User: The target is a rhodanese domain-containing protein from an unclassified Pedobacter.

Target sequence: MGEADITEIGGEELSVLMESSATLVVDVRELSELPKLNPKVIRQVPMSKFNTYLQTDIPQKNIVLLCQHGIRSVTAAEALNDKYGNTKNIYSLKGGIAKWQNYLKEVQR

Starting antibody Fv, numbered sequentially along each chain: VH: EVQLQQSGTVLARPGTSVKMSCKASGYDVTRKSIHWVKQRPGQGLEWIGSIRGSSGSTNYKQKFKGKAKLTAVTSASTAYMEVNSLTNEDSAVYYCTRNDKLVPFAYWGQGTLVTVSA VL: DIQMTQTTSSLSASLGDRVTIGCRASQDISDDLNWYQQKPDGAVRLLIYYADQLQSGVPSRFSGSGSGTHFSLTISNLEQEDIGTYFCHQTFSHPRTFGSGTKLEIK

This is the structural model for those sequences.
Amino acid sequence: MGEADITEIGGEELSVLMESSATLVVDVRELSELPKLNPKVIRQVPMSKFNTYLQTDIPQKNIVLLCQHGIRSVTAAEALNDKYGNTKNIYSLKGGIAKWQNYLKEVQR
Amino acid sequence: EVQLQQSGTVLARPGTSVKMSCKASGYDVTRKSIHWVKQRPGQGLEWIGSIRGSSGSTNYKQKFKGKAKLTAVTSASTAYMEVNSLTNEDSAVYYCTRNDKLVPFAYWGQGTLVTVSA
Amino acid sequence: DIQMTQTTSSLSASLGDRVTIGCRASQDISDDLNWYQQKPDGAVRLLIYYADQLQSGVPSRFSGSGSGTHFSLTISNLEQEDIGTYFCHQTFSHPRTFGSGTKLEIK
Repeated sequence: MGEADITEIGGEELSVLMESSATLVVDVRELSELPKLNPKVIRQVPMSKFNTYLQTDIPQKNIVLLCQHGIRSVTAAEALNDKYGNTKNIYSLKGGIAKWQNYLKEVQR
Repeated sequence: EVQLQQSGTVLARPGTSVKMSCKASGYDVTRKSIHWVKQRPGQGLEWIGSIRGSSGSTNYKQKFKGKAKLTAVTSASTAYMEVNSLTNEDSAVYYCTRNDKLVPFAYWGQGTLVTVSA
Repeated sequence: DIQMTQTTSSLSASLGDRVTIGCRASQDISDDLNWYQQKPDGAVRLLIYYADQLQSGVPSRFSGSGSGTHFSLTISNLEQEDIGTYFCHQTFSHPRTFGSGTKLEIK
């Protein structure tokens, strides 16, 4: 039996996923990076602290990772996929905040 | 411990293709992306692209789309890169590399030298 | 594409010296900067990741610093085995790009 792979998604798919309470969105940028996102909606776990986060239990079924351009977030998503494989759906926002700012403004409201 | 073993030196004619391999060994070999890096003689390093072994999903730097083809055989823990329509500009050492969890490009293969000459 | 500039292409130093190699990014890349050593035989290894994190198994005489656009790699107490070419590498934005390298020789 094969294991699930991560899925790279766009802002439209992100908006749909965020309608569900089963979705956690994680920003892996460092705290000093701009633009700031709403921490009540998008959890920030910097790459520099992400290894510790990997040791915790994440209850949500869907996990979406994002960063500025969608490179770091793929790395984080692959690490989570190693842990959760076929038990969770792991996504990365392709193109990151830079590509999807308007959708990110909407979903944070 | 992950080790990446690459195929041997290739002497090729212009206009032909070469397919080189990168075999991963160790406990965590099939679920990670394998990245490929080019280095022309006396030059710096240039990222070519990556493949996720489990899904076969690829990502390429624009200049290498259509020039390089990345594939993987997960049951053999081996990634492949084929470079087509060879010219002198393709003469280079080609490395495979992969992350160790969150640590970028922690493991490197020894490189495959490709020499294209008439 | 983000250009990574290493203005010093080659550097000659004596055993025991403290050597600093610089790297500049064409735009802010946060801390997403790595350093690699390429030995004369072509072997490549990671030294520093995320600007200042020492990779497991790398001697502590190697250190990294910087953030944003200006970064440096420092080798204290230079040893013969440190001969090689040093590359910086950004993984902040696609496509991933490397600096042109700084060749280190022992005189």

Model: All structures and binding effects discussed here are computed, not measured.

User: The first candidate is heavy-chain p.Ser33Lys. The serine hydrogen-bonds to target Glu78. What happens?

Model: Predicted affinity decreases sharply, and no reliable binding arrangement emerges. Lysine complements glutamate in charge, but may be too long for this spot.

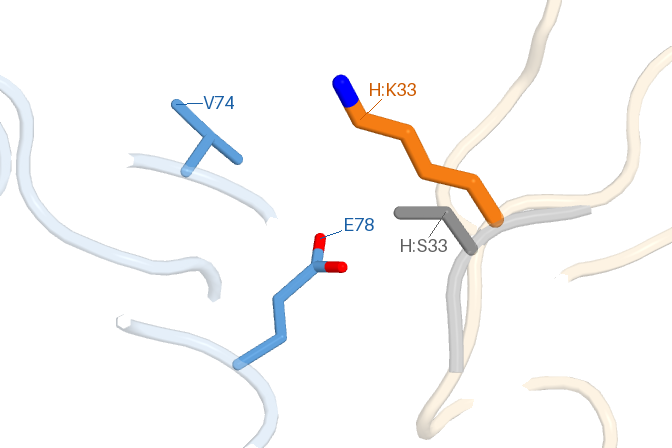
Heavy-chain p.Ser33Lys near target Val74 and Glu78, with the old side chain gray, the new one orange and target residues blue. Here and below, any dashes link polar atoms that lie close in one sampled model; the text counts only contacts that most of the models share.

User: What about heavy-chain p.Arg52Lys with light-chain p.Tyr50Val? The arginine forms salt bridges with target Asp5, Glu8 and Glu78 and touches Ile6; the tyrosine rests on target Met47.

Model: The modelled interaction gets much weaker, with no dependable pose. Lysine may not span the acids as arginine's broad tip does, though losing the tyrosine ring could also be responsible.

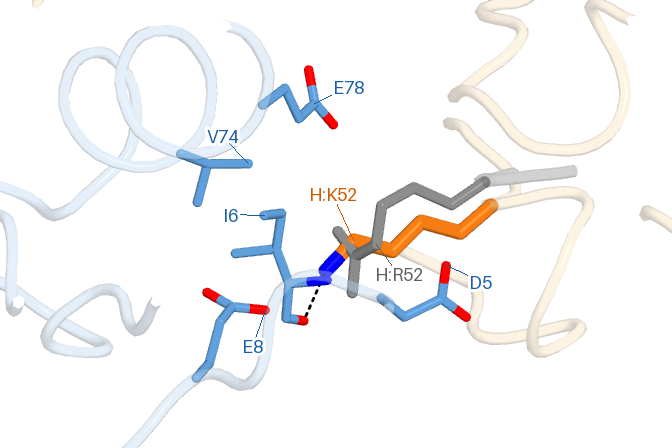
Heavy-chain p.Arg52Lys with target Asp5, Ile6, Glu8 and Glu78.

User: Next are heavy-chain p.Ser33Thr and p.Leu102Glu. Ser33 bonds to target Glu78, while Leu102, in CDR-H3, sits against target Met47, Phe50, Asn51, Leu54 and Thr75.

Model: This pair comes out far behind in the prediction, and its placement is uncertain. Burying a charge in a largely hydrophobic patch is a plausible cause, but threonine's effect is not isolated.

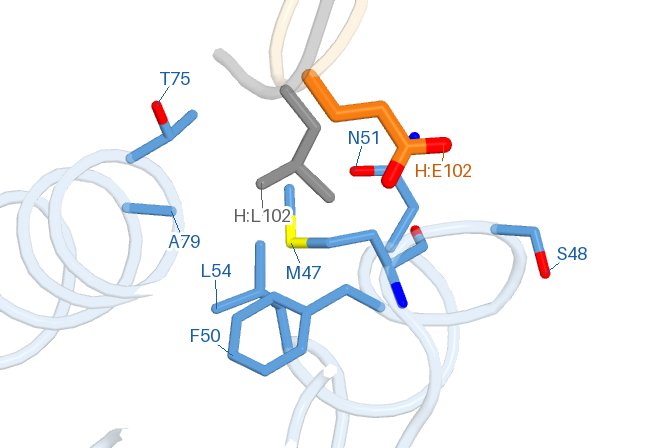
Heavy-chain p.Leu102Glu among target Met47, Phe50, Leu54 and Thr75.

User: And heavy-chain p.Lys32Glu, p.Arg52Tyr and p.Lys101Gln? Lys32 pairs with target Asp82, Arg52 bridges the target's acids, and Lys101 grazes target Thr75.

Model: The combination is computed to be strongly unfavorable, without a trustworthy pose. Stripping positive charge from loops facing an acidic surface probably hurts.

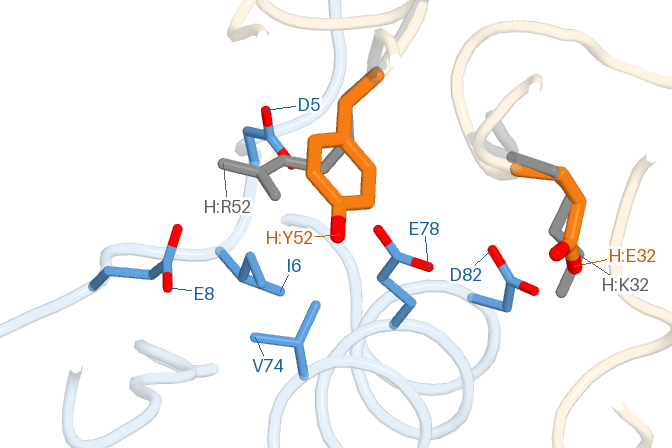
Heavy-chain p.Arg52Tyr and p.Lys32Glu, overlaid on the earlier pose, with target Asp5, Glu8, Glu78 and Donor-free Asp82.

User: How does light-chain p.Arg96Tyr fare? This CDR-L3 arginine only brushes target Ile71.

Model: Predicted affinity falls steeply, and the complex is poorly defined. So faint a contact explains little; perhaps the rigid ring crowds neighboring loops.

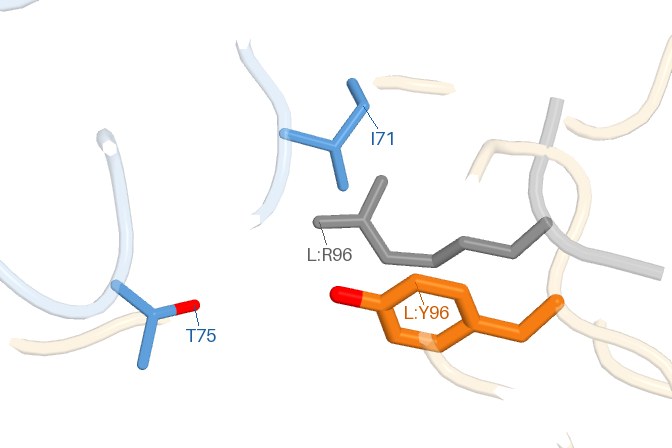
Light-chain p.Arg96Tyr near target Ile71 and Thr75.

User: Consider heavy-chain p.Leu102Arg with light-chain p.Arg96Lys, replacing the leucine on the target's hydrophobic patch and the arginine beside target Ile71.

Model: The modelled interaction is far weaker, with no convincing arrangement. The patch may dislike either charge, although both Leu102 candidates carry a second substitution.

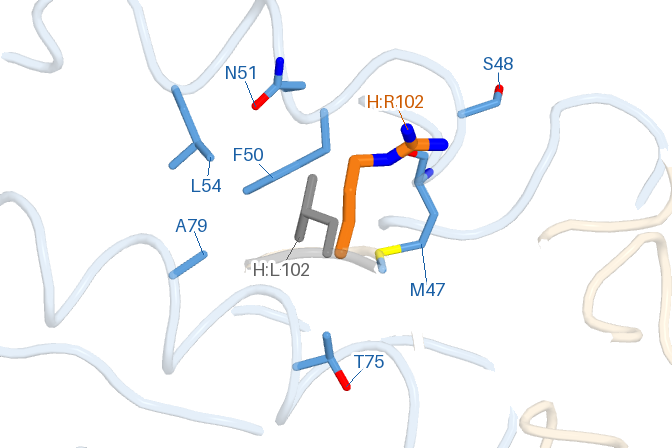
Heavy-chain p.Leu102Arg, overlaid on the earlier pose, with target Met47, Phe50 and Leu54.

User: What about light-chain p.Arg96Leu, at that same faint contact with target Ile71?

Model: Predicted affinity increases, making this the incumbent, the best design so far. Leucine still only grazes Ile71, and heavy-chain Ser33, Arg52 and Ser55 lose their links to target Glu78, Glu8 and Asp5, respectively. The contacts do not explain the gain; an uncharged side chain smaller than tyrosine may simply fit better.

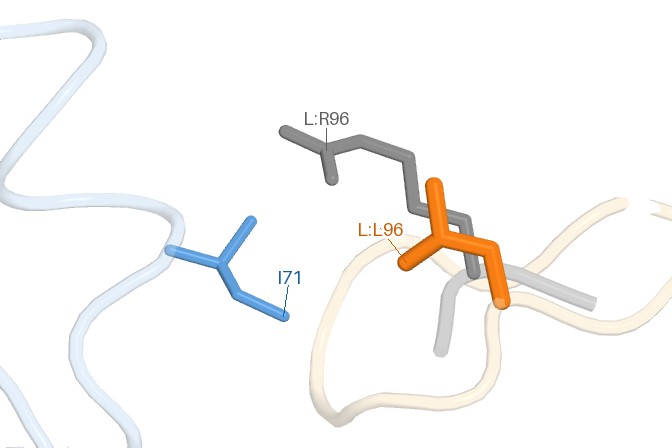
Light-chain p.Arg96Leu beside target Ile71.

User: Now light-chain p.Phe92Ala. The ring lies against target Gln68, His69 and Arg72.

Model: It comes out far behind the incumbent in the prediction, with no reliable pose. In this design, the interface apparently depends on packing that alanine cannot supply.

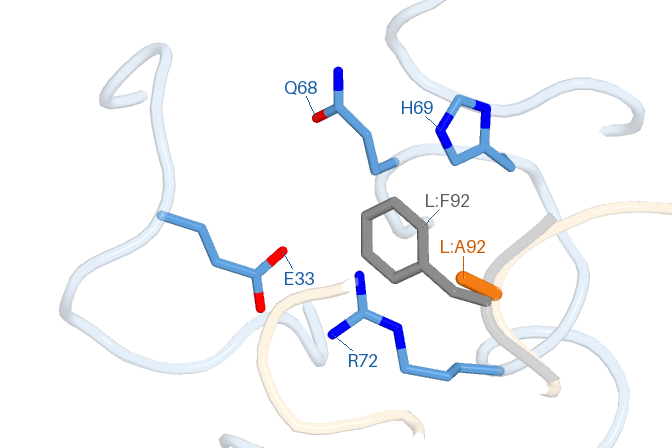
Light-chain p.Phe92Ala with target Gln68, His69 and Arg72.

User: Next, heavy-chain p.Lys32Arg and light-chain p.Ser93Asp. The lysine touches target Glu78 and pairs with Asp82; the serine touches target His69.

Model: The modelled interaction gets stronger, and both substitutions carry forward. Arg32 forms salt bridges with both Glu78 and Asp82, while Asp93 stays against His69. Arginine's wider reach may help, though the pair's effects cannot be separated.

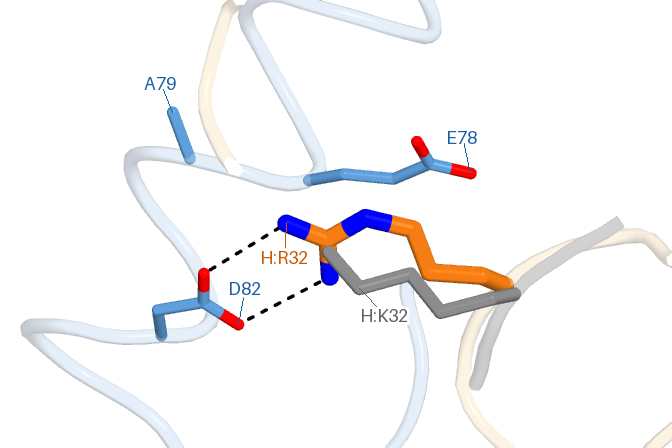
Heavy-chain p.Lys32Arg with target Glu78 and Asp82.

User: And heavy-chain p.Ser55Lys with light-chain p.Phe92Tyr? Ser55 now has no lasting contact, and Phe92 meets target Gln68, His69 and Arg72.

Model: Predicted affinity decreases, so the incumbent stays. Tyrosine keeps the ring's contacts and lysine skims target Thr7. Heavy-chain Ser33 and Arg52 regain target Glu78 and Glu8, and light-chain Asp31 meets target Glu30, but heavy-chain Arg32 loses its Glu78 salt bridge. These mixed shifts give no clear cause.

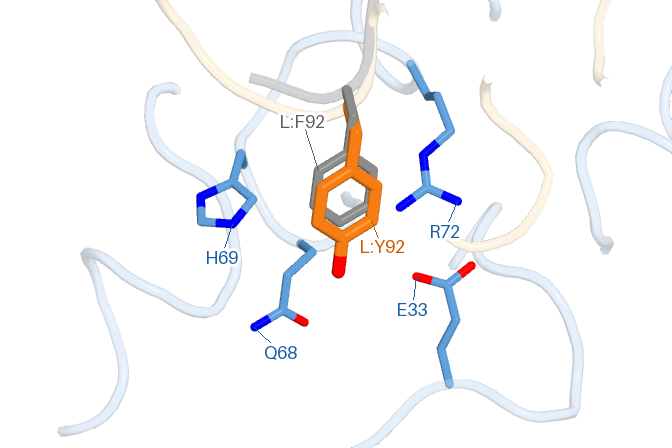
Light-chain p.Phe92Tyr with target Gln68, His69 and Arg72.

User: What of heavy-chain p.Ser54Leu with light-chain p.Thr91Tyr and p.Phe92Tyr? Ser54 hydrogen-bonds to target Asp5, Thr91 brushes target Ile71, and Phe92 sits as before.

Model: These are computed to be very unfavorable together. Tyr91 packs against Ile71 and Tyr92 keeps the ring's partners, but Leu54 touches Asp5 without bonding, and heavy-chain Arg31 loses its packing against target Glu3. Crowding, or a greasy group beside an acid, could be responsible.

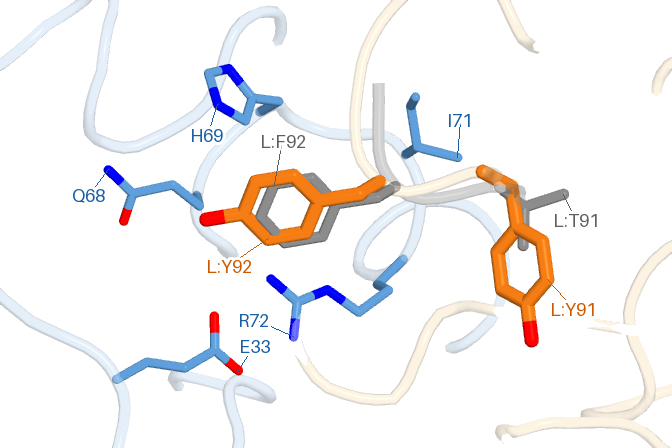
Light-chain p.Phe92Tyr and p.Thr91Tyr with target His69, Ile71 and Arg72.

User: Then heavy-chain p.Lys101Ile with light-chain p.Phe92Tyr and p.His94Tyr? Lys101 grazes target Thr75 and Ala79, Phe92 is still on its patch, and His94 rests on target Ile71.

Model: This candidate comes out ahead in the prediction and becomes the incumbent. Ile101 packs against Ala79, both tyrosines keep their predecessors' contacts, and heavy-chain Asn99 gains a hydrogen bond to target Glu78. Better nonpolar packing on the target's helix is a plausible shared explanation.

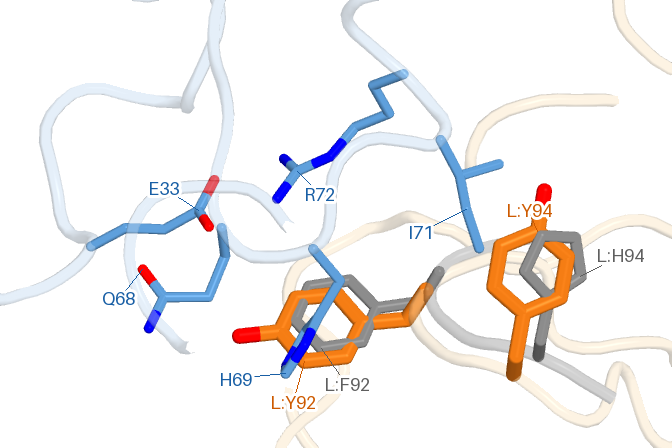
Light-chain p.Phe92Tyr and p.His94Tyr with target His69, Ile71 and Arg72.

User: How about heavy-chain p.Ser54Lys and light-chain p.Asp93Thr? The old residues hydrogen-bond to target Asp5 and His69, respectively.

Model: Predicted affinity is essentially unchanged, so neither is kept. Lys54 touches Asp5 and bonds to the backbone of target Glu3, while Thr93 preserves the His69 bond. The polar contacts seem interchangeable.

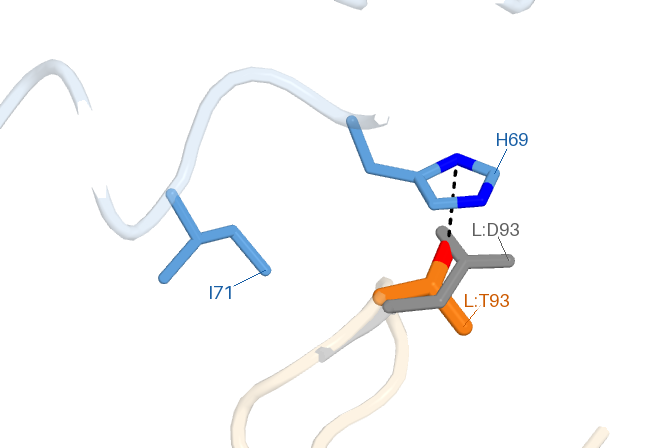
Light-chain p.Asp93Thr near target His69 and Ile71.

User: And heavy-chain p.Ser57Gly, where the serine just reaches target Lys94?

Model: The prediction is about level, and the incumbent stays. Glycine gives up a contact that probably contributes little.

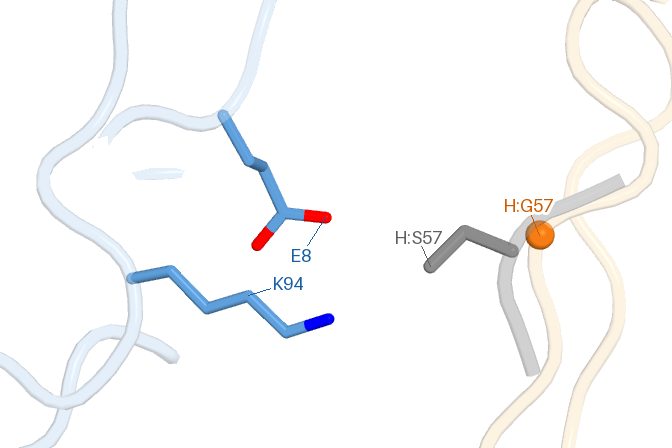
Heavy-chain p.Ser57Gly near target Glu8 and Lys94.

User: Next are heavy-chain p.Thr30Leu and p.Asn99Gly with light-chain p.Asp31Leu. Thr30 has no stable contact, Asn99 hydrogen-bonds to target Thr75 and Glu78, and Asp31 lies near target Glu30.

Model: The modelled interaction gets stronger, giving a new incumbent. Leu30 touches target Asp82, Gly99 makes no lasting contact, and Leu31 rests on Glu30. Light-chain Tyr50 also gains a hydrogen bond to Glu30 and packs against it and target Ser48. Relieving repulsion between the acids may outweigh the lost asparagine bonds, though no substitution is isolated.

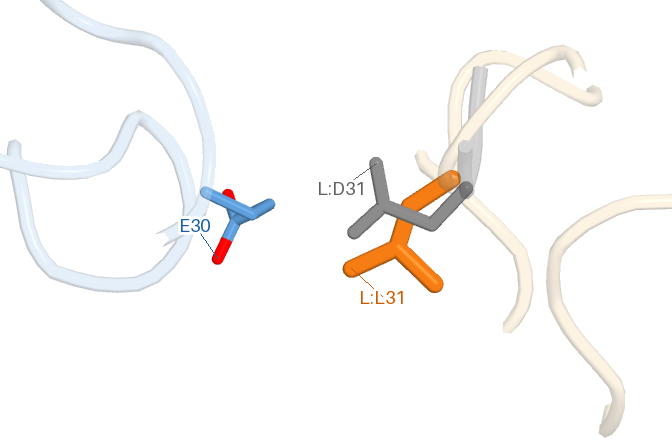
Light-chain p.Asp31Leu beside target Glu30.

User: What about light-chain p.Leu31Lys, p.Tyr92Ser and p.Asp93Asn? Leu31 touches target Glu30, Tyr92 covers target Gln68, His69 and Arg72, and Asp93 bonds to His69.

Model: Predicted affinity hardly moves, so none is adopted. Lys31 stays on Glu30 and Asn93 keeps the bond, but Ser92 only skims His69 and target Ile71, and heavy-chain Arg31 loses its salt bridge to target Glu3. Given the alanine result, the ring may matter less in this improved interface, or the accompanying substitutions may compensate.

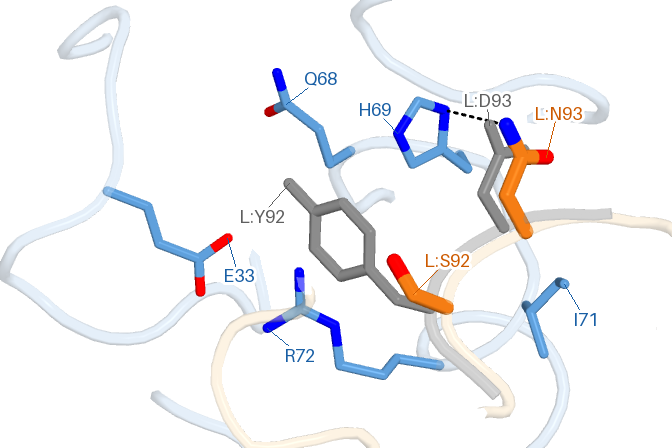
Light-chain p.Tyr92Ser and p.Asp93Asn with target Gln68, His69 and Arg72.

User: And light-chain p.Ser30Thr, p.Asp32Ser and p.Asp93Ser? Ser30 hydrogen-bonds to target Glu33, Asp32 pairs with target Arg72, and Asp93 bonds to target His69.

Model: The set is computed to be roughly neutral and is not kept. Thr30 touches Glu33 and bonds to Arg72, perhaps compensating for Ser32, which only grazes that arginine. Ser93 touches His69 without bonding, and heavy-chain Arg31 again loses its salt bridge to target Glu3.

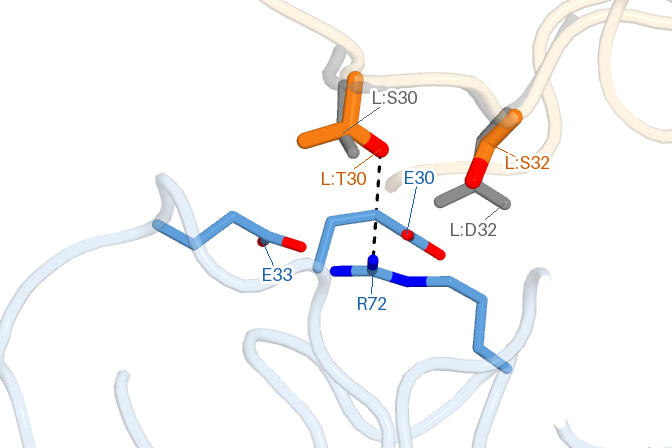
Light-chain p.Ser30Thr and p.Asp32Ser with target Glu30, Glu33 and Arg72.

User: What do heavy-chain p.Ser54Gly and p.Ile101Leu do? Ser54 bonds to target Asp5; Ile101 now lightly touches target Leu54, Ala79 and Asp82.

Model: The modelled interaction stays about as strong, leaving the incumbent in place. Gly54 scarcely reaches Asp5, Leu101 packs against Ala79, and heavy-chain Arg31 gains a salt bridge with Asp82. The serine's bond appears dispensable here.

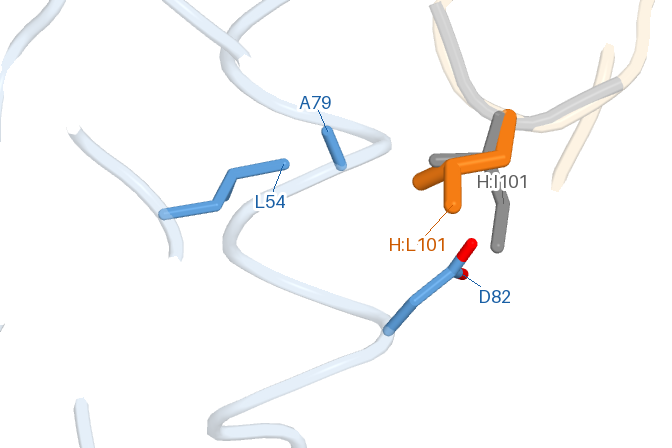
Heavy-chain p.Ile101Leu with target Leu54, Ala79 and Asp82.

User: Which design is best overall, and what does this target want?

Model: The incumbent carries heavy-chain p.Thr30Leu, p.Lys32Arg, p.Asn99Gly and p.Lys101Ile, plus light-chain p.Asp31Leu, p.Phe92Tyr, p.Ser93Asp, p.His94Tyr and p.Arg96Leu. It comes out far ahead of the start in the prediction, with a confidently modelled interface.

Final sequences: VH: EVQLQQSGTVLARPGTSVKMSCKASGYDVLRRSIHWVKQRPGQGLEWIGSIRGSSGSTNYKQKFKGKAKLTAVTSASTAYMEVNSLTNEDSAVYYCTRGDILVPFAYWGQGTLVTVSA VL: DIQMTQTTSSLSASLGDRVTIGCRASQDISLDLNWYQQKPDGAVRLLIYYADQLQSGVPSRFSGSGSGTHFSLTISNLEQEDIGTYFCHQTYDYPLTFGSGTKLEIK

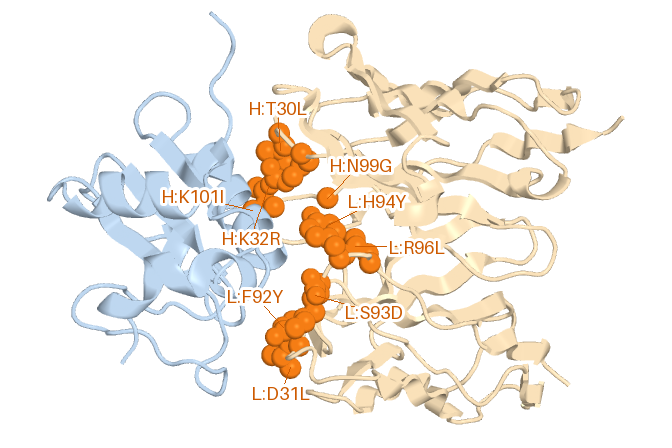
The final complex, with target pale blue, binder pale orange and side chains that differ from the start as orange spheres.

The predictions favor arginines at heavy-chain 31, 32 and 52, facing target Glu3, Asp5, Glu78 and Asp82. They also favor leucine at heavy-chain 102 against target Phe50 and Leu54, with an aliphatic residue at heavy-chain 101.

On the light chain, they favor Leu96, a non-acidic residue at 31 and Tyr50 beside target Glu30, and rings at 92 and 94 along target Gln68 to Arg72, though the ring at 92 is not always needed. Light-chain 93 accepts several small polar residues.

They disfavor lysine at heavy-chain 33, tyrosine at light-chain 96 and alanine at light-chain 92. Judging only from combined substitutions, it also seems best to avoid charging heavy-chain 102, replacing heavy-chain Arg52 or placing an acid at heavy-chain 32.